The target is an actinomycete protein that contains the ligand-binding domain of an AsnC/Lrp transcription regulator. The site combines a helical face, carrying both hydrophobic and charged side chains, with the edge of a neighboring strand.

Target sequence: MVDPAAVGLGFEVLVNVTMEREDSATIGEFETALAAVREVRHAERLFGDPDYLLRVVTADLAGYAVLRDEKLATLPGVQRMTSTIVMKRIVEDRPLPVGPVHGTVRARPRRRQP

Starting antibody Fv: VH: QVQLQQSGADLVRPGASVKLSCTASGFTSTGLNIHWVKQRPEQGLEWIGRIYLKSGNTKYAPKFQDKATLTADTSSNTAYLQLSSLTSEDTAVYYCGRLIEDGSWGQGTTLTVSS VL: DIVMTQSQKLMSTSVGDRVSITCKASQIDGNDVAWYQQKPGQSPKPLIYLDFGRYTGVPDRFTGSGSGTDFTLTINNVQSDDLADYFCLQTAQIPYTFGAGTKLELK

Modelled complex:
Amino acid sequence: MVDPAAVGLGFEVLVNVTMEREDSATIGEFETALAAVREVRHAERLFGDPDYLLRVVTADLAGYAVLRDEKLATLPGVQRMTSTIVMKRIVEDRPLPVGPVHGTVRARPRRRQP
Amino acid sequence: QVQLQQSGADLVRPGASVKLSCTASGFTSTGLNIHWVKQRPEQGLEWIGRIYLKSGNTKYAPKFQDKATLTADTSSNTAYLQLSSLTSEDTAVYYCGRLIEDGSWGQGTTLTVSS
Amino acid sequence: DIVMTQSQKLMSTSVGDRVSITCKASQIDGNDVAWYQQKPGQSPKPLIYLDFGRYTGVPDRFTGSGSGTDFTLTINNVQSDDLADYFCLQTAQIPYTFGAGTKLELK
């Protein structure tokens, strides 16, 4: 997986989407159209509100504004779309922790204090 | 630099219909969302709806769904706002704009509905 | 509908002051608010988009911020040319909605 920041796509926005209607036709049209938007790196359908969480990457804030207005806001069936700008990534795609069998890695000092 | 030129002021009778225009120029994008906004001194600014010129897709504020019709002519990059069954409540200045992308607004069209 | 409340309808200031104009959304807390300036007889002019971004040509003394449902336009070093009405706009939920405006005038 290419790091988005390394290719000039380091501006990340989390987008919460609430649909006008939740019937199968509306959902199908939205998801089909959403899949074609290349700037959407991840998209998840959620139980409750919001209906979807998207992770979107662009070059900068102005690029997101254009993407939002031209490609995201025009998706079929969207009632509400909130943008949350990612200020800092603290943890990202870390390997899964090994369960209690490897608990010493999490609970025990790795004496690695700076 | 998108520039938006709106049609001139209009004076119309109650019950009539009117069609206001907004022509876009100076853009390099292949598509435009054109928003329409109503302004009255006592009621402030109200978003009517928007149209995506490339596809003709529209969204309306519920308040305006039965009052306003948005259309477009892609060959001339012109958006239209049609207002039907006019009453004195429709007297206002109407703006078109690209409220999000570059924030540009047209110069406004004054509509007066009077008997 | 999301109500955008600008609780101060009129603010008096002096040239050189720092002024903060606020707007509170009845709901939503995303970075989806824009700010516009309007002078009498003119169409609105763009200032800020997505809470923080300045439109092309807007002086850097205009800054925007947002926290929760509270949104602020700050004007540093107010100039006489800044005397105008200021409106917020939420762009998260249809219908998009404006604040009622805050008029900035000289003391």

H: and L: mark the binder's heavy and light chains, and target residues have no prefix. Numbering runs sequentially along each chain. All structures and outcomes here are computed predictions, untested by experiment.

The first variant changes H:tyrosine 52 to tryptophan, L:aspartate 32 to lysine and L:phenylalanine 52 to isoleucine. H:Tyr52 rests on Thr74 and L:Phe52 on Ile85, while L:Asp32 forms a salt bridge with Arg68 and hydrogen bonds with Ser83. Carrying these substitutions, the binder is predicted to attach far less firmly than the starting design. No reliable complex emerges. Lysine beside Arg68 would turn attraction into repulsion, though all three changes may contribute.

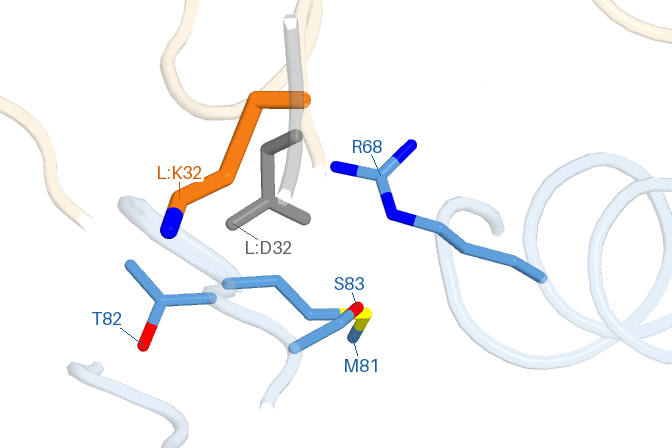
L:Aspartate 32 to lysine near Arg68 and Ser83, with the old side chain gray, the new one orange and target residues blue. Throughout, dashed lines are the polar contacts of just the one model drawn; some don't hold up in repeat predictions, and the text doesn't count them.

Next come L:aspartate 32 to serine, at the Arg68 salt bridge, and L:tyrosine 49 to glutamine. L:Tyr49 is a framework residue lying against Leu61, Ala62 and Ala65. Together, the substitutions appear to disfavor predicted binding strongly. The binder's placement becomes uncertain, plausibly because it gives up both a charge pair and a broad hydrophobic contact.

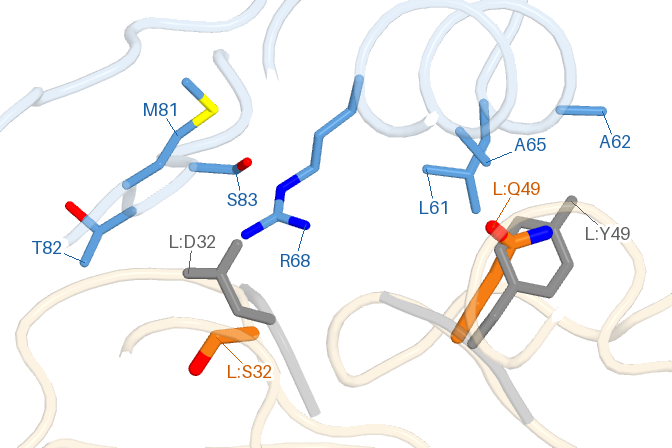
L:Aspartate 32 to serine and L:tyrosine 49 to glutamine, with Leu61, Ala65, Arg68 and Ser83.

Now consider H:asparagine 57 to glutamine and H:isoleucine 100 to leucine. H:Asn57 has no consistent target contact, and H:Ile100 leans on Asp69. Compared with the starting design, this variant shows a predicted gain in affinity and becomes the best design so far. H:Gln57, one methylene longer, reaches Thr74 and hydrogen bonds to its backbone. H:Leu100 stays on Asp69, and L:Leu50 gains contact with Arg68. Longer reach or a better fit against the helix could explain the gain.

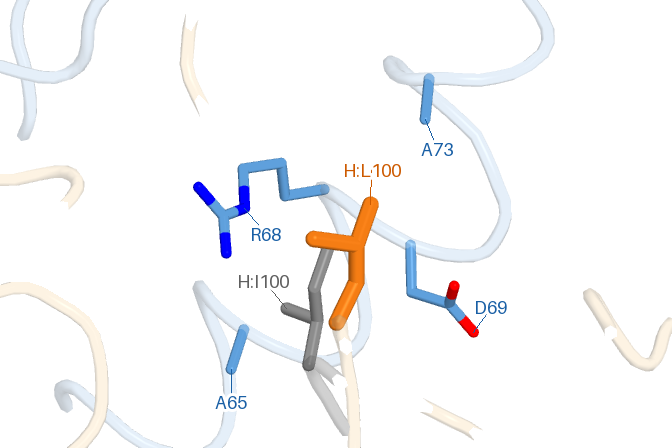
H:Isoleucine 100 to leucine, with Ala65, Arg68, Asp69 and Ala73.

On that background, a variant changes H:leucine 100 to arginine, beside Asp69, and L:glutamine 93 to valine, where the glutamine hydrogen bonds to Arg80. With these, the modelled binder holds the target much less firmly. No dependable arrangement is found. Arginine might seem a natural partner for Asp69, but Arg68 is also close, and valine's side chain cannot hydrogen bond to Arg80.

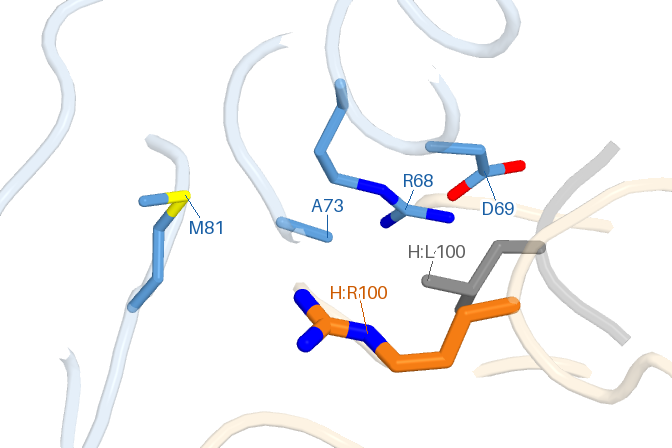
H:Leucine 100 to arginine, with Arg68, Asp69 and Ala73.

The next variant combines H:glutamine 57 to threonine, H:leucine 100 to valine and L:leucine 50 to tryptophan. The first two positions touch Thr74 and Asp69, respectively, and L:Leu50 nestles among Leu61, Tyr64, Ala65 and Arg68. Predicted binding is greatly reduced. H:Thr57 loses Thr74, H:Val100 only grazes Ala65, and H:Asn33 loses a hydrogen bond to Asp69. L:Trp50 keeps leucine's partners, so its bulk may disturb the fit, or the shorter heavy-chain residues may be responsible.

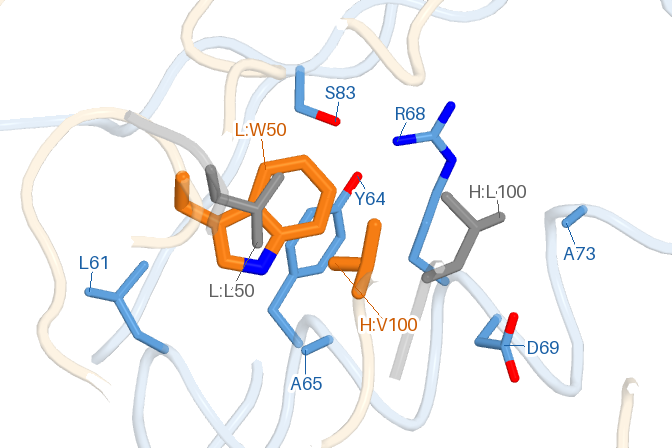
L:Leucine 50 to tryptophan and H:leucine 100 to valine, with Leu61, Tyr64, Arg68 and Asp69.

Take H:arginine 50 to glycine with L:alanine 92 to leucine. H:Arg50 hydrogen bonds to the backbone of Ala73, while L:Ala92 pairs its backbone with that of Met81 and touches Thr82. This binder is expected to attach far less firmly. It has no trustworthy docked position. Glycine removes the hydrogen-bonding side chain, and leucine may be too large where two backbones approach so closely.

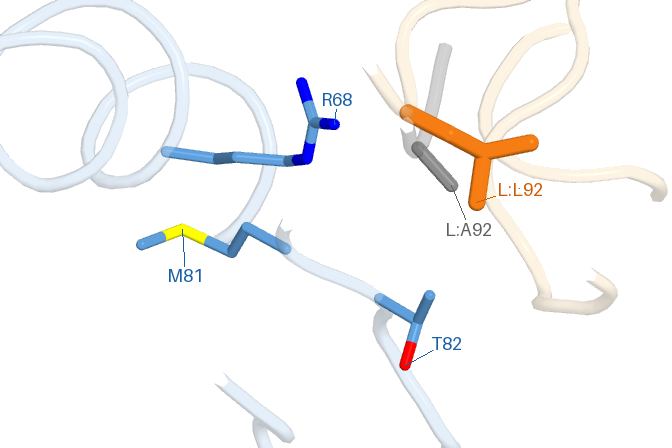
L:Alanine 92 to leucine, with Arg68, Met81 and Thr82.

Another pair is H:tyrosine 52 to asparagine, on Thr74, and L:glycine 53 to glutamate, where the glycine just brushes Leu61. Together they appear strongly unfavorable to predicted binding. H:Asn52 loses Thr74, the H:Gln57 hydrogen bond there disappears, and H:Lys59 loses its salt bridge to Glu20. L:Glu53 meets Phe11 and Leu61, but placing a charge against hydrophobic groups is probably costly.

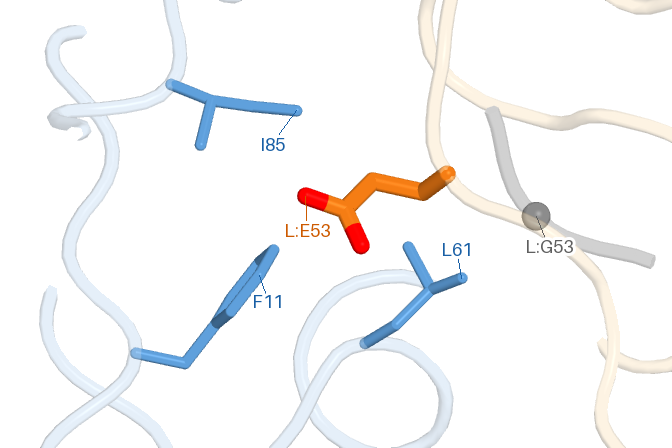
L:Glycine 53 to glutamate, with Phe11, Leu61 and Ile85.

Now H:tyrosine 52 to isoleucine accompanies L:glutamine 93 to aspartate, at the contacts with Thr74 and Arg80. Against the best design so far, the variant shows a computed gain in affinity, and both substitutions are carried forward. H:Ile52 preserves packing on Thr74, while L:Asp93 forms a salt bridge with Arg80 and a hydrogen bond to Gln79. H:Thr30 and H:Lys59 gain hydrogen bonds to Glu70 and the Val78 backbone, respectively, although H:Gln57 loses its own. Charge complementarity is a likely contributor, but it is not tested alone.

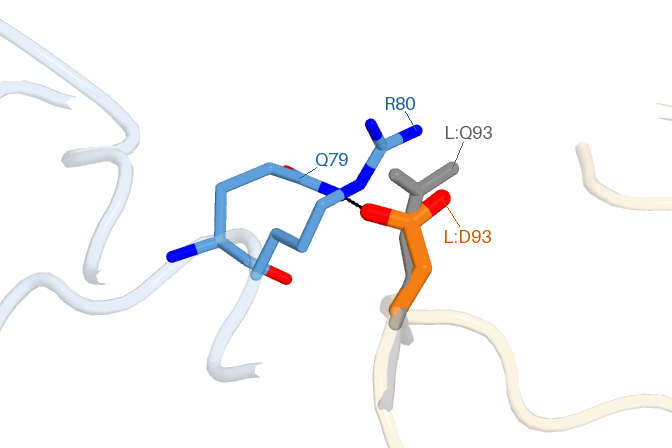
L:Glutamine 93 to aspartate, with Gln79 and Arg80.

The following variant has L:aspartate 29 to serine and L:leucine 50 to threonine. L:Asp29 scarcely reaches Thr82, whereas L:Leu50 sits against the helix from Leu61 to Arg68. With these, the binder is predicted to hold the target much less firmly. Its position is unresolved, perhaps because the shorter, more polar threonine covers that patch poorly.

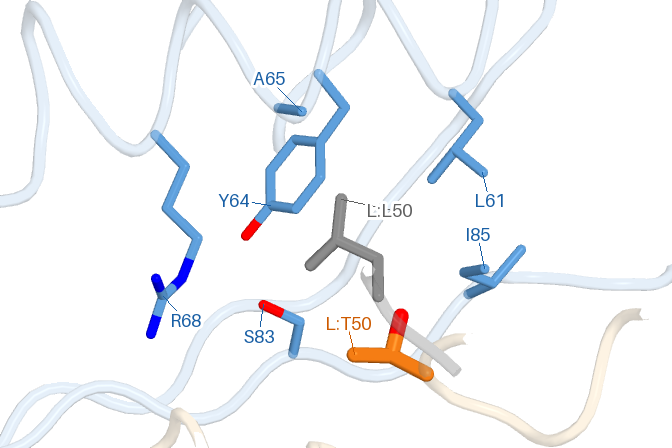
L:Leucine 50 to threonine, with Leu61, Tyr64, Ala65 and Arg68.

Next are L:aspartate 29 to tyrosine, at the edge of Thr82, and L:aspartate 32 to arginine, opposite Arg68. The variant shows sharply reduced binding in the prediction. No convincing complex forms. Every replacement of L:Asp32 has now had this result, which suggests that its negative charge matters, although each came with other changes.

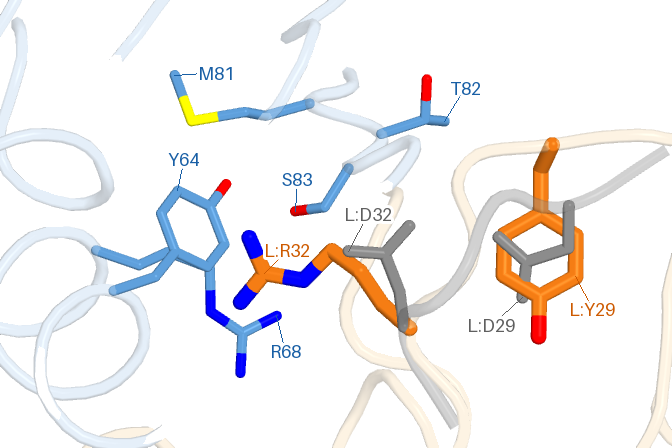
L:Aspartate 32 to arginine and L:aspartate 29 to tyrosine, overlaid on the earlier complex near Arg68, Thr82 and Ser83.

Consider L:tyrosine 49 to arginine with L:glycine 53 to asparagine. The tyrosine covers Leu61, Ala62 and Ala65, and the glycine lies at the margin of Leu61. Carrying both, the binder is expected to attach far less firmly. L:Arg49 retains only Ala65, and L:Asn53 settles against Leu61. A new salt bridge from L:Asp29 to Arg80 apparently cannot compensate for poorer hydrophobic packing.

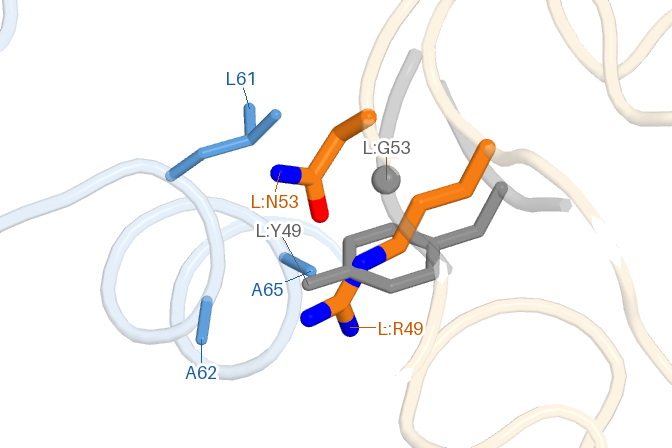
L:Tyrosine 49 to arginine and L:glycine 53 to asparagine, with Leu61, Ala62 and Ala65.

Another variant pairs H:glutamine 57 to asparagine with L:leucine 50 to serine. H:Gln57 now only skims Thr74, while L:Leu50 still packs against the helix. Taken together, they appear to disfavor computed binding heavily. The binder cannot be placed with confidence. Since the starting design docks with H:Asn57, the small, polar L:Ser50 is the likelier cause.

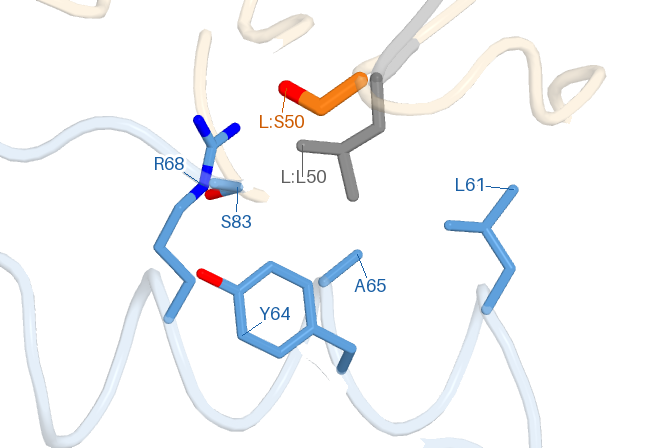
L:Leucine 50 to serine, superimposed on the earlier complex with Leu61, Tyr64, Ala65 and Arg68.

In the third light-chain binding loop, take L:threonine 91 to tryptophan and L:isoleucine 94 to histidine. L:Thr91 hydrogen bonds to Arg68, and L:Ile94 pairs with Gln79 through its backbone. Relative to the best design so far, the predicted loss of affinity is large. L:His94 keeps that pairing and adds a hydrogen bond, but L:Trp91 bonds to Arg68 only through its backbone. L:Leu50 loses Arg68 and H:Thr30 loses Glu70, suggesting that the added bulk unsettles the wider interface.

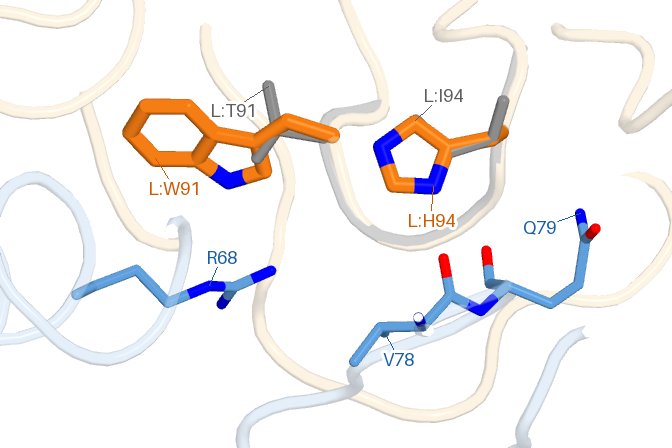
L:Isoleucine 94 to histidine and L:threonine 91 to tryptophan, with Arg68, Val78 and Gln79.

Next come H:lysine 59 to phenylalanine and L:asparagine 31 to aspartate. H:Lys59 bonds to Glu20 and the Val78 backbone, while L:Asn31 bonds to the backbones of Ser83 and Ile85. With these, the modelled binder holds the target less firmly. H:Phe59 loses both bonds and merely brushes Ala73 and Thr74. L:Asp31 keeps asparagine's contacts, though its charge could carry a cost that contacts do not reveal.

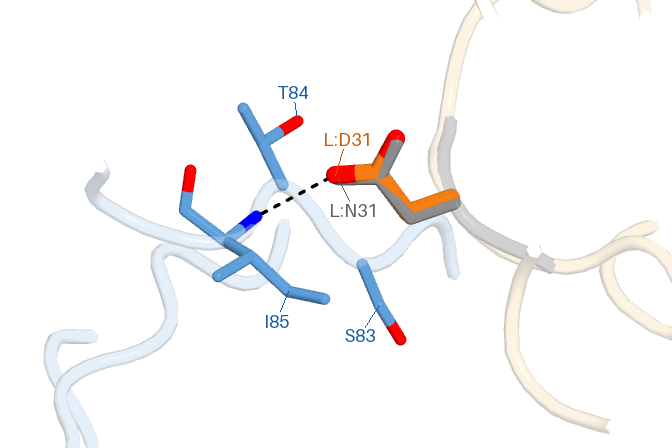
L:Asparagine 31 to aspartate, with Ser83, Thr84 and Ile85.

Now take H:leucine 100 to aspartate, next to Asp69, and L:alanine 92 to lysine, against Met81 and Thr82. Predicted binding is greatly reduced. No reliable structure of the complex results. Aspartate would face a like charge, and lysine, like leucine before it, may crowd the strand.

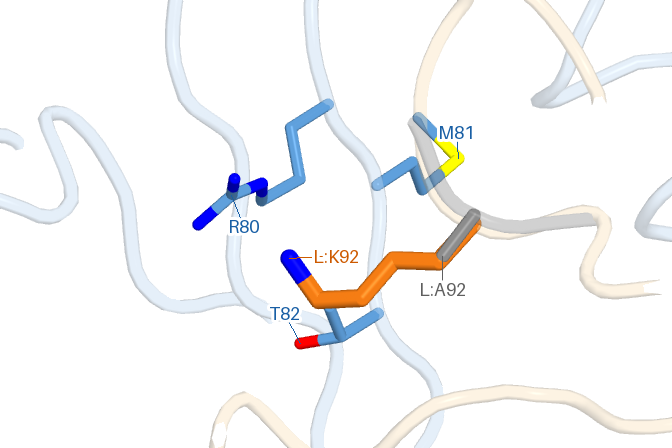
L:Alanine 92 to lysine, laid onto the earlier complex with Arg80, Met81 and Thr82.

A heavy-chain variant combines H:glycine 31 to arginine, H:isoleucine 52 to phenylalanine and H:glutamate 101 to serine. H:Gly31 has no lasting contact, H:Ile52 touches Thr74, and H:Glu101 lies close to Asp69 and Glu70. Carrying these, the binder is predicted to attach more firmly, and it becomes the best design so far. H:Arg31 packs on Glu70, H:Phe52 covers Ala73 as well as Thr74, and H:Ser101 touches Asp69 without repelling it. H:Ser29 replaces H:Thr30 in bonding to Glu70, and H:Gln57 regains its hydrogen bond. Better charge matching and broader packing may both help.

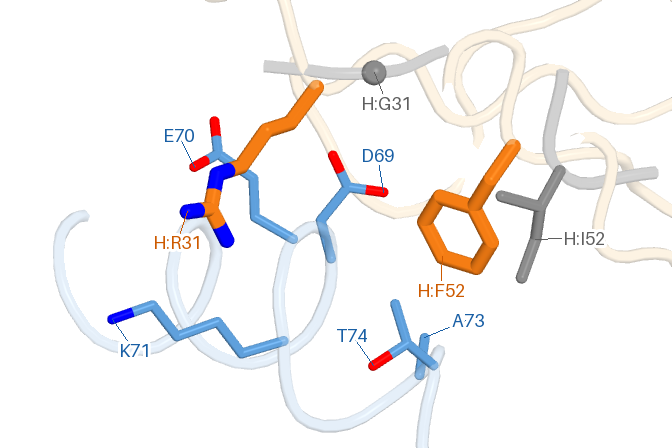
H:Isoleucine 52 to phenylalanine and H:glycine 31 to arginine, with Glu70, Ala73 and Thr74.

To this design come L:tyrosine 49 to phenylalanine, L:leucine 50 to isoleucine and L:aspartate 93 to lysine. The first two cover the patch around Leu61 and Ala65, and L:Asp93 engages Gln79 and Arg80. The combination appears to disfavor predicted binding strongly. The binder shifts: L:Phe49 touches Leu61 and Arg68, L:Ile50 loses steady contact, and L:Lys93 hardly reaches its former partners. Charge reversal beside Arg80 is a plausible cause, but altered shape at the helix may matter too.

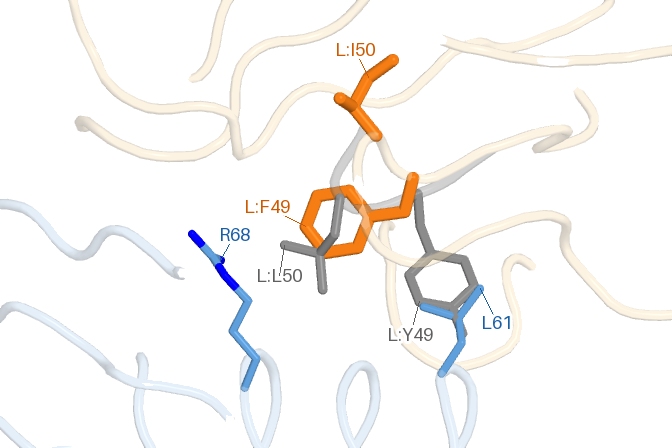
L:Leucine 50 to isoleucine and L:tyrosine 49 to phenylalanine near Leu61 and Arg68, with the earlier binder overlaid on the variant.

Consider H:glutamine 57 to serine with H:lysine 59 to isoleucine. H:Gln57 bonds to Thr74, and H:Lys59 to Glu20 and Val78. Compared with the best design so far, predicted affinity is about the same, and the variant is not adopted. Neither new residue contacts the target consistently, so those bonds seem dispensable here. The earlier loss with H:Phe59 may therefore reflect its ring or the accompanying L:Asp31, more than the missing salt bridge.

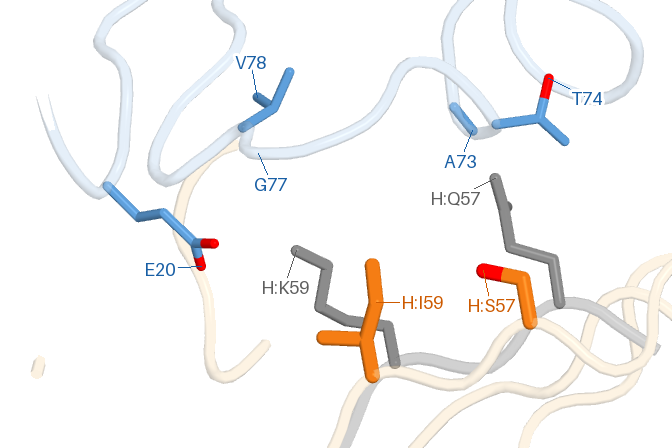
H:Lysine 59 to isoleucine and H:glutamine 57 to serine, with Glu20, Thr74 and Val78.

The best design overall carries H:Arg31, H:Phe52, H:Gln57, H:Leu100, H:Ser101 and L:Asp93. Its interface is modelled with confidence, and it is predicted to bind far better than the starting design.

Final sequence: VH: QVQLQQSGADLVRPGASVKLSCTASGFTSTRLNIHWVKQRPEQGLEWIGRIFLKSGQTKYAPKFQDKATLTADTSSNTAYLQLSSLTSEDTAVYYCGRLLSDGSWGQGTTLTVSS VL: DIVMTQSQKLMSTSVGDRVSITCKASQIDGNDVAWYQQKPGQSPKPLIYLDFGRYTGVPDRFTGSGSGTDFTLTINNVQSDDLADYFCLQTADIPYTFGAGTKLELK

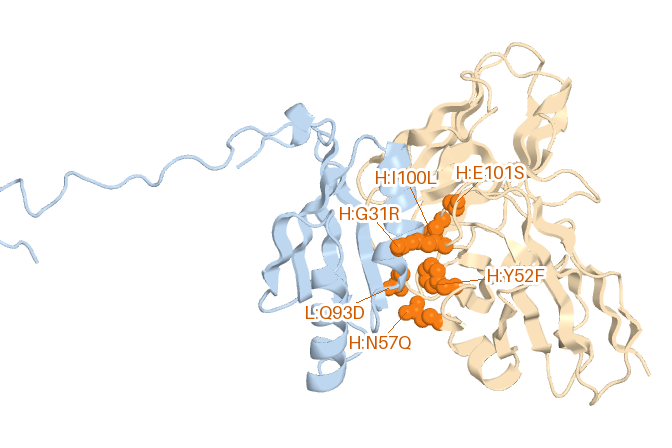
The final complex, with the target pale blue, the binder pale orange and side chains that differ from the start as orange spheres.

Because substitutions always came in groups, the preferences at individual positions are inferences. The predictions favor matching charge region by region: L:Asp32 opposite Arg68, L:Asp93 opposite Arg80, and a positive H:Arg31 and neutral H:Ser101 near the acidic Asp69 and Glu70. They favor L:Tyr49 and L:Leu50 on the hydrophobic patch around Leu61, a nonpolar side chain such as H:Phe52 over Ala73 and Thr74, and the uncharged H:Leu100 against the helix. Along the strand, they favor keeping the backbone pairing of L:Asn31, L:Ala92 and L:Ile94, with small side chains at L:91 and L:92. H:57 and H:59 appear more tolerant.

The changes to avoid, on these predictions, are positive charges facing the target's arginines, either charge at H:100, polar or reshaped side chains at L:49 and L:50, polar additions at L:53, and extra bulk where the light chain meets the strand.